Researcher: What surface does the binder cover on our target, Helicobacter 2-amino-4-hydroxy-6-hydroxymethyldihydropteridine pyrophosphokinase?

The target sequence: MMREILTSRFFPSLFKKRLDFSNRVVLGLGSNLKNPLKILKNCFLYFKNHSKIGKIFSSPIYINPPFGYTKQPNFYNATIILKTSLSLRHFFALVFYIERRFGRQRKRDFKDAPRTLDIDIIAFNQVILRQNDLALPHPKWSERDSVLVPLALQQILFKKGEW

The starting 66-residue minibinder: MKQKDYVKLLKERAEELKEEYKEALKSGLTEKQFFASVNYMAAVFGPAWIRMLEKAAENLEEELKK

Predicted starting complex, target first:
């Protein structure tokens, strides 16, 4: 399977709301099980419709082969840049909730179980944080095609001042 | 838009930023001032953002050769 760029109704997209919140967040999204396009769409729409999230901007979808374990389906990756009034702590909790709601396998959640949705916080404002369960900016984002490619495309497809 | 078009856009943007950066330095802007004016990722990562655009283009271009 070749790496490829896929466009759909919500990938890429830009939605602005009347309220302009101060915190800027960069997210990496990934899904490779069941219906990844529907899962990424549902994730995007949940953020878009959340009362504490304003301006939201998504990349095209990047389809790439799994790293390491080659028997998995291809990953569908995208990036989202959004504005929010939520603190980092509250935003992290929201991410965890969304992953469980839209991505978790209901039958079993064992250690190292595959997820149908992964959400990584790549950056939150210009916060620098290094802790056991959270590192910002994400330490490997620039080394992974799954983040680098969609994020680069997102930035060139929309004009300066839109982000 | 086809994958080859994305590669072209990424390469063109990286070259454009290199030229704009040179001009900004000549006009008296600091590196920080220039990259802050570009976009959020450039503000965070500075000159490395240009190399990241090039790397994204290279990764996509490599797939076109398969």
């Amino acid at each position: 399977m070749m790496r490829e760029i896929l466009t759909s109704r919500f990938f890429p997209s830009l939605f602005k709301k009347r309220l302009d919140f101060s915190n800027r967040v960069v997210l990496g999204l990934g899904s490779n099980l069941k219906n990844p396009l529907k899962i990424l769409k549902n994730c995007f729409l949940y953020f878009k419709n959340h009362s504490k999230i304003g301006k939201i901007f998504s990349s095209p979808i990047y389809i790439n082969p799994p790293f390491g374990y080659t028997k998995q389906p291809n990953f569908y990756n995208a990036t989202i840049i959004l504005k929010t009034s939520l603190s980092l702590r509250h935003f992290f909790a929201l991410v965890f909730y969304i992953e469980r709601r839209f991505g978790r396998q209901r039958k079993r959640d064992f250690k190292d179980a595959p997820r149908t949705l992964d959400i990584d916080i790549i950056a939150f404002n210009q916060v620098i944080l290094r802790q056991n369960d959270l590192a910002l900016p994400h330490p490997k984002w620039s080394e992974r095609d799954s983040v680098l490619v969609p994020l680069a495309l997102q930035q060139i497809l929309f004009k300066k001042g839109e982000w | 838009m086809k994958q080859k078009d994305y590669v072209k856009l990424l390469k063109e943007r990286a070259e454009e930023l290199k030229e704009e950066y040179k001009e900004a330095l000549k006009s008296g802007l600091t590196e920080k001032q220039f990259f802050a004016s570009v976009n959020y990722m450039a503000a965070v990562f500075g000159p490395a953002w240009i190399r990241m655009l090039e790397k994204a283009a290279e990764n996509l271009e490599e797939e076109l050769k398969k």

Modeller: It covers a largely hydrophobic helical surface, from the target's Trp141 to Leu157. Around this lie the target's N-terminal segment, its C-terminal tail ending in Trp163, and a patch formed by Arg24, Val26 and Asn125. The structures and binding verdicts here are all computed, not measured.

Researcher: The first step is Y6F, where the binder's Tyr6 rests against the target's Ile5, Leu153 and Leu157. Is predicted binding lost?

Modeller: No, it's preserved. Phe6 touches the same residues, suggesting that the hydroxyl adds little. The starting design remains the current lead.

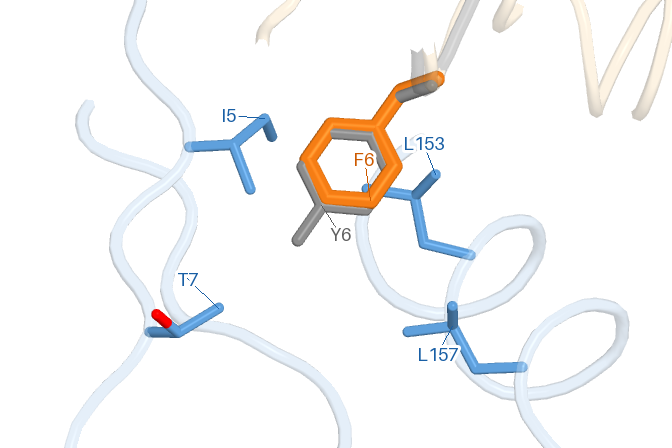
Y6F, with the old side chain gray, the new one orange, and target residues Ile5, Leu153 and Leu157 blue. Dashes in these pictures mark polar contacts in a single prediction; the text goes by what most predictions agree on, which may be fewer bonds.

Researcher: The binder's Arg13 contacts target Ile156, Val38 grazes target Lys160, and Ala56 meets target Val149. Which direction does binding move with R13M/V38L/A56E?

Modeller: Sharply downward in the prediction, so the mutations are dropped. The variant cannot be placed reliably, leaving its contacts unknown. Glutamate may fit poorly against a hydrophobic surface, but no mutation is isolated.

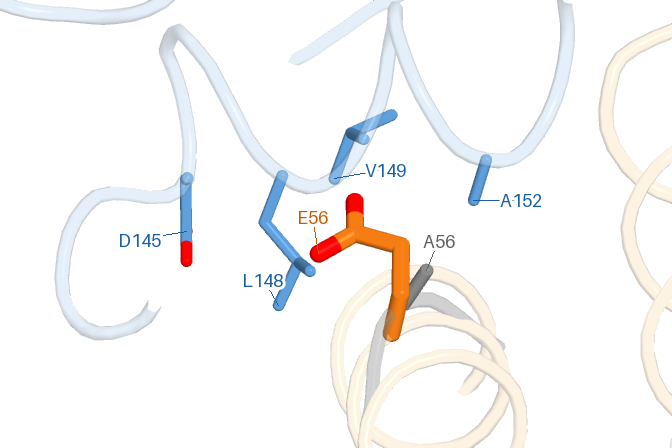
A56E laid onto the earlier design's pose, with target Asp145, Leu148, Val149 and Ala152.

Researcher: Gln3, in the binder's first helix, only brushes the target's Arg3, Glu4 and Ile5. Would swapping the current lead for Q3M improve our hit?

Modeller: Yes, a large predicted improvement, and it becomes the current lead. Met3 settles against target Ile5, probably burying hydrophobic surface that polar glutamine covers poorly.

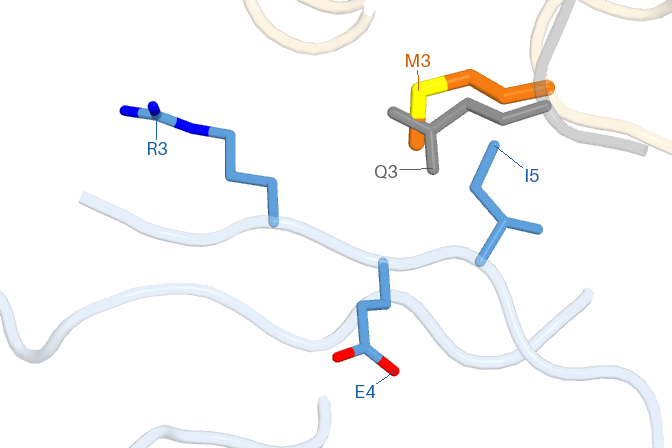
Q3M beside target Arg3, Glu4 and Ile5.

Researcher: Tyr40, in the binder's third helix, lies against target Arg24, Val26 and Asn125, hydrogen-bonding to the Arg24 and Asn125 backbones. Is binding preserved, improved or reduced following Y40D?

Modeller: Improved, as modelled, and Y40D is kept. Asp40 forms a salt bridge with target Arg24, touches Asn125 and hydrogen-bonds to Gln126, so polar pairing may compensate for the ring. Elsewhere, binder Val44, Met52 and Leu53 gain contacts, while Asn39 loses its hydrogen bond to target Gln155.

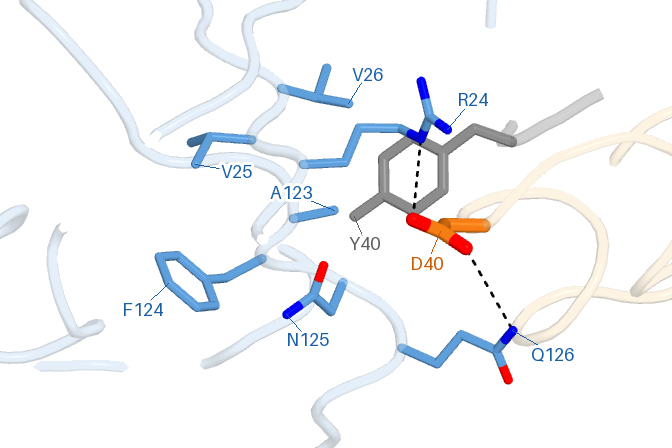
Y40D among target Arg24, Val26, Asn125 and Gln126.

Researcher: The binder's loop residue Asn39 touches target Trp163, and Asn59, in its fourth helix, hydrogen-bonds to target Asp145. Is predicted binding lost with N39R/N59I?

Modeller: No, it's gained, and both carry forward. Arg39 lies along target Gln155 and Trp163, while Ile59 meets target Asp145 and Val149. Broader packing may explain the gain, though either mutation could be responsible.

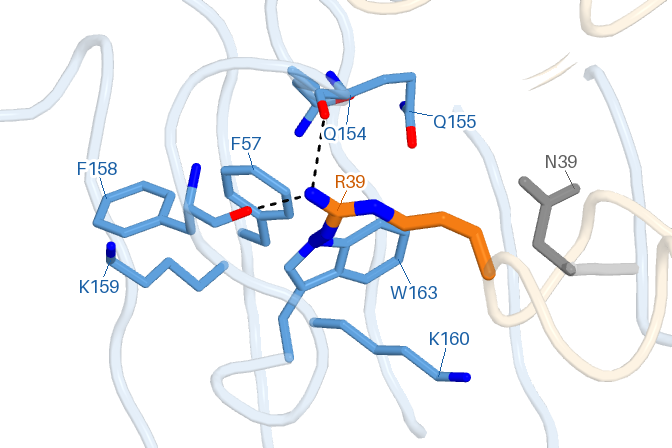
N39R near target Gln155, Phe158, Lys159 and Trp163.

Researcher: The binder's Met52 nestles among target Trp141, Leu148, Leu151 and Ala152. Which way does computed binding move with M52S?

Modeller: Downward, so methionine stays. Ser52 reaches only Trp141. A short polar side chain probably leaves this hydrophobic patch underfilled.

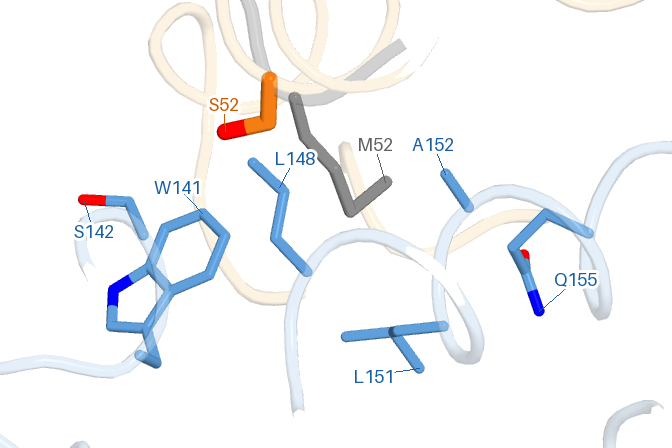
M52S with target Trp141, Leu148, Leu151 and Ala152.

Researcher: The binder's Asp40 pairs with target Arg24, Met41 now covers target Arg24, Val26 and Asn125, and Trp49 leans on target Gln155. Would switching to D40Y/M41V/W49Y improve our hit?

Modeller: Yes, a predicted improvement, making this the current lead. Tyr40 regains its earlier contacts and adds target Trp163, Val41 meets target Leu151 and Gln155, and Tyr49 hydrogen-bonds to Gln155. The backbones of Tyr40 and Val41 also bond to those of target Glu162 and Trp163. Since aspartate beats tyrosine earlier, the preference may depend on neighbours, with the smaller valine perhaps making room for the ring.

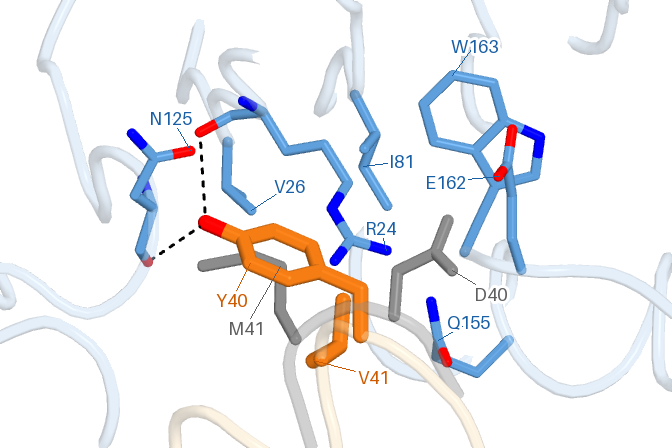
D40Y and M41V with target Arg24, Val26, Asn125, Gln155, Glu162 and Trp163.

Researcher: Y40L/M52W replaces that tyrosine and the binder's methionine on the Trp141 patch. Is predicted binding preserved, improved or reduced?

Modeller: Greatly reduced, so neither is kept. Leu40 touches target Arg24 and Asn125 without tyrosine's hydrogen bonds, and both backbone links to the target's tail disappear. Trp52 actually adds contacts. The losses around position 40 may outweigh them, or the bulky tryptophan may shift the binder.

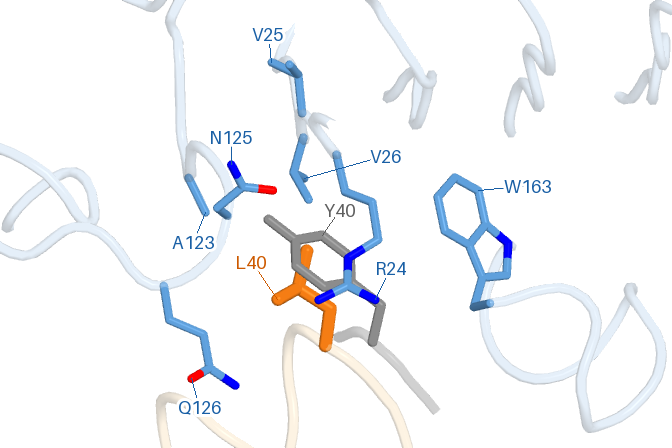
Y40L beside target Arg24, Val26, Asn125 and Trp163.

Researcher: The binder's Leu60 contacts target Ile5. Is binding lost with L60G?

Modeller: No, it's predicted to hold, and the current lead stands. Gly60 has no stable contact with the target. Leucine may be dispensable because binder Met3 and Tyr6 also cover Ile5.

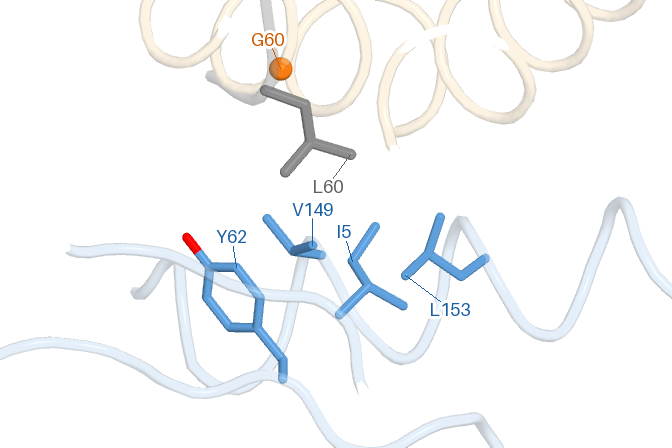
L60G near target Ile5, Tyr62, Val149 and Leu153.

Researcher: The next step is M3F/R39N. Binder Met3 touches target Ile5. Binder Arg39 now hydrogen-bonds to target Gln155 and the backbones of Gln155, Phe158 and Lys159, and rests against Lys159 and Trp163. Where does predicted binding move?

Modeller: Nowhere; it stays about flat, and the current lead is unchanged. Phe3 covers target Glu4 and Ile5, while Asn39 bonds to target Gln155 and touches Gly161 and Trp163. Both substitutes seem adequate, although opposing effects could cancel.

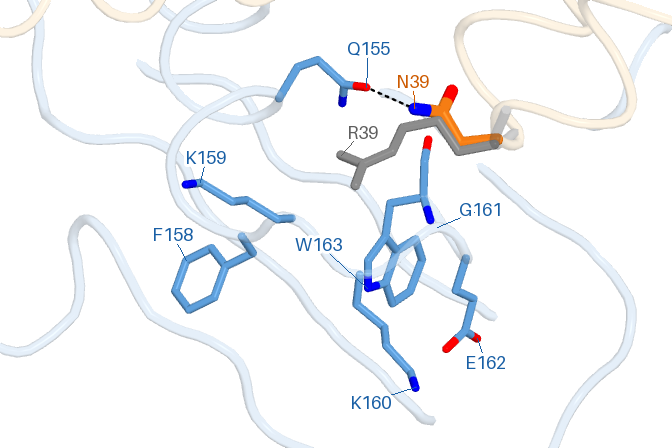
R39N with target Gln155, Lys159, Gly161 and Trp163.

Researcher: R39D/K55M/A56I replaces the same arginine, plus binder Lys55, which touches target Leu148, and Ala56, which skims target Leu148, Val149 and Ala152. Would adopting it improve our hit?

Modeller: No, it's a predicted setback and is left aside. Met55 keeps Leu148 and Ile56 packs more closely, but Asp39 hardly reaches the target, and both backbone links to the tail go. A negative charge may suit the nearby backbone carbonyls poorly, though the other mutations could contribute.

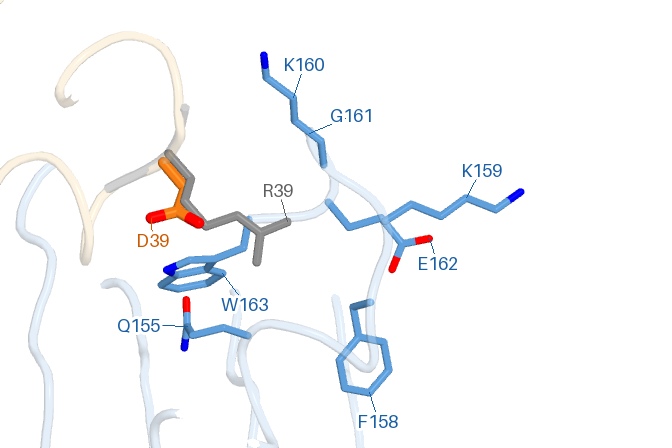
R39D near target Gln155, Phe158, Lys159, Glu162 and Trp163.

Researcher: R13S/R39S/F45L changes binder Arg39 at the tail, Arg13 against target Ile156, and Phe45 against target Pro137 and Trp141. Is binding preserved, improved or reduced?

Modeller: Preserved, by prediction, with no change of lead. Ser13 scarcely reaches Ile156, Leu45 keeps only Trp141, and Ser39 bonds to target Gln155. New backbone bonds from binder Val38 and Tyr40 to target Gly161 may offset the losses, as may binder Val44 covering Pro137.

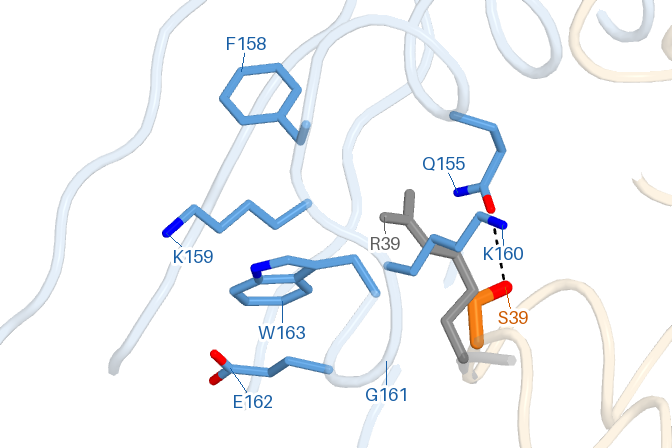
R39S beside target Gln155, Gly161, Glu162 and Trp163.

Researcher: Binder Arg39 holds the target's tail, and Tyr40 spans the tail and the Arg24 patch. Is computed binding lost with R39N/Y40W?

Modeller: No, it's about the same, so the current lead stays. Asn39 touches target Trp163, and Trp40 spreads across target Arg24, Val25, Val26, Ile81 and Asn125. The larger ring plausibly makes up for lost hydrogen bonds.

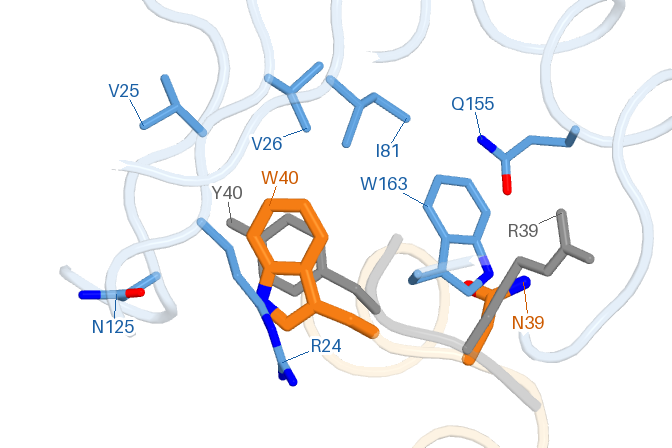
Y40W and R39N with target Arg24, Val26, Ile81, Asn125 and Trp163.

Researcher: Y40F removes just the hydroxyl from binder Tyr40, which bonds to the target's Arg24 and Asn125 backbones. Which direction does binding move?

Modeller: It stays level in the prediction, and tyrosine is retained. Phe40 loses those bonds but keeps the packing and backbone pairing with the tail, suggesting that the ring matters more than the hydroxyl.

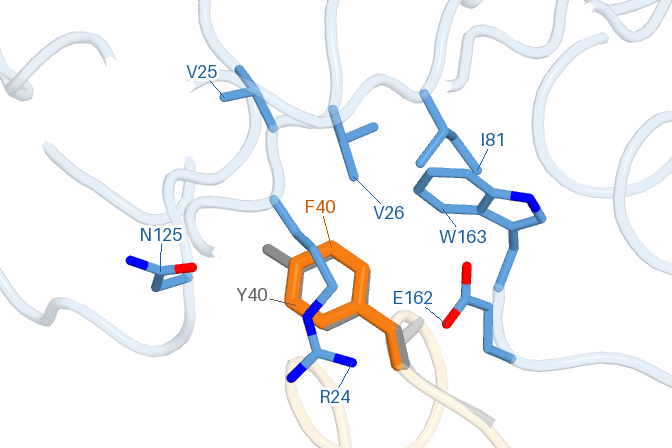
Y40F among target Arg24, Val26, Asn125, Glu162 and Trp163.

Researcher: R39F/F45Y/L53P alters binder Arg39 at the tail, Phe45 on target Pro137 and Trp141, and Leu53 on target Ala152. Would this variant make a better hit?

Modeller: No, a large predicted setback, and it is dropped. Phe39 meets target Val26, Ile81 and Trp163, and Tyr45 bonds to the target's Ile122 backbone, but Pro53 makes little contact and binder Tyr40 loses the tail. Proline may distort the fourth helix, though this step cannot separate the causes.

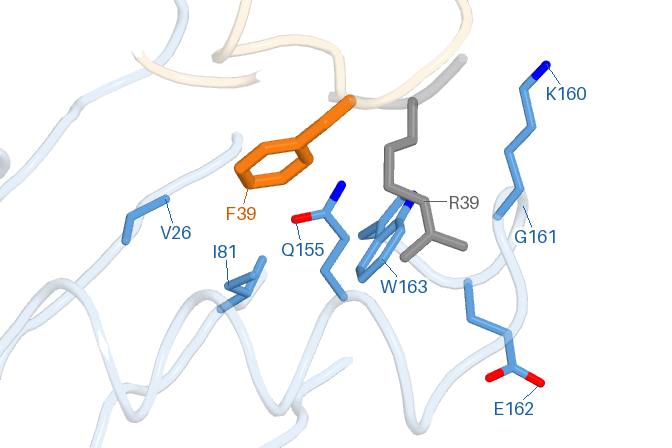
R39F near target Val26, Ile81, Gln155 and Trp163.

Researcher: Binder Tyr40 covers the Arg24 patch, and Tyr49 hydrogen-bonds to target Gln155. Is predicted binding preserved, improved or reduced following Y40Q/Y49L?

Modeller: Reduced, so the current lead stands. Gln40 keeps target Arg24 and Trp163 but gives up Val26 and Asn125, while Leu49 touches Gln155 without bonding to it. Either loss could account for the decline.

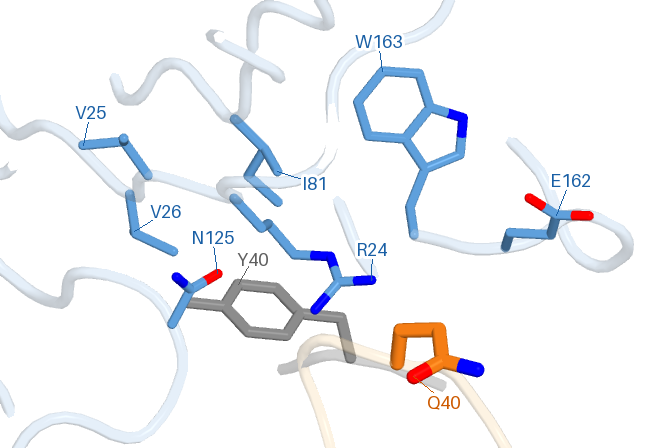
Y40Q with target Arg24, Val26, Asn125 and Trp163.

Researcher: Which design ranks best overall?

Modeller: The one carrying Q3M/N39R/M41V/W49Y/N59I, which is predicted to bind far better than the start and has a confidently modelled interface.

Its sequence: MKMKDYVKLLKERAEELKEEYKEALKSGLTEKQFFASVRYVAAVFGPAYIRMLEKAAEILEEELKK

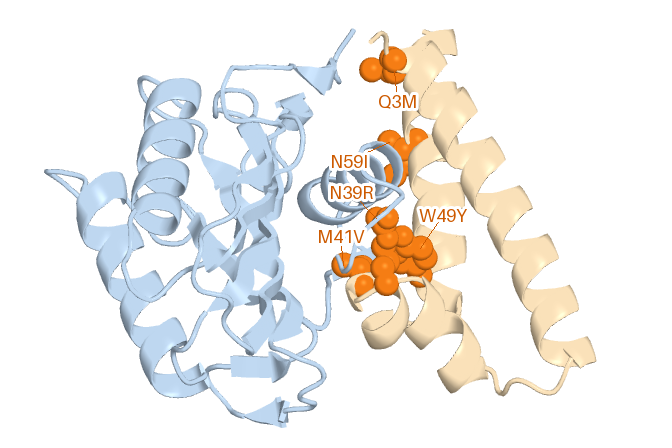
The final complex, with the target pale blue, the binder pale orange, and side chains that differ from the start as orange spheres.

Researcher: What does this target want from a binder?

Modeller: The predictions favor hydrophobic cover for the target's Ile5 and its helical surface. The clearest evidence is for methionine at binder positions 3 and 52, with phenylalanine apparently tolerated at 3. Binder Tyr6, Leu9, Leu10, Phe45 and Leu53 extend that cover, while Leu60 appears optional.

At the target's Arg24 patch and tail, they favor an aromatic residue at binder position 40 alongside Val41, although aspartate does better than tyrosine in the earlier setting with Met41. Position 39 accepts hydrogen-bond donors such as arginine, asparagine or serine. Arg39, Val41, Tyr49 and Ile59 all belong to favorable combinations, without individual proof.

They disfavor shrinking Met52 to serine. Less certainly, because these come with other mutations, they argue against leucine or glutamine at 40, aspartate or phenylalanine at 39, tryptophan at 52, proline at 53, and a charged or bulky residue at 56.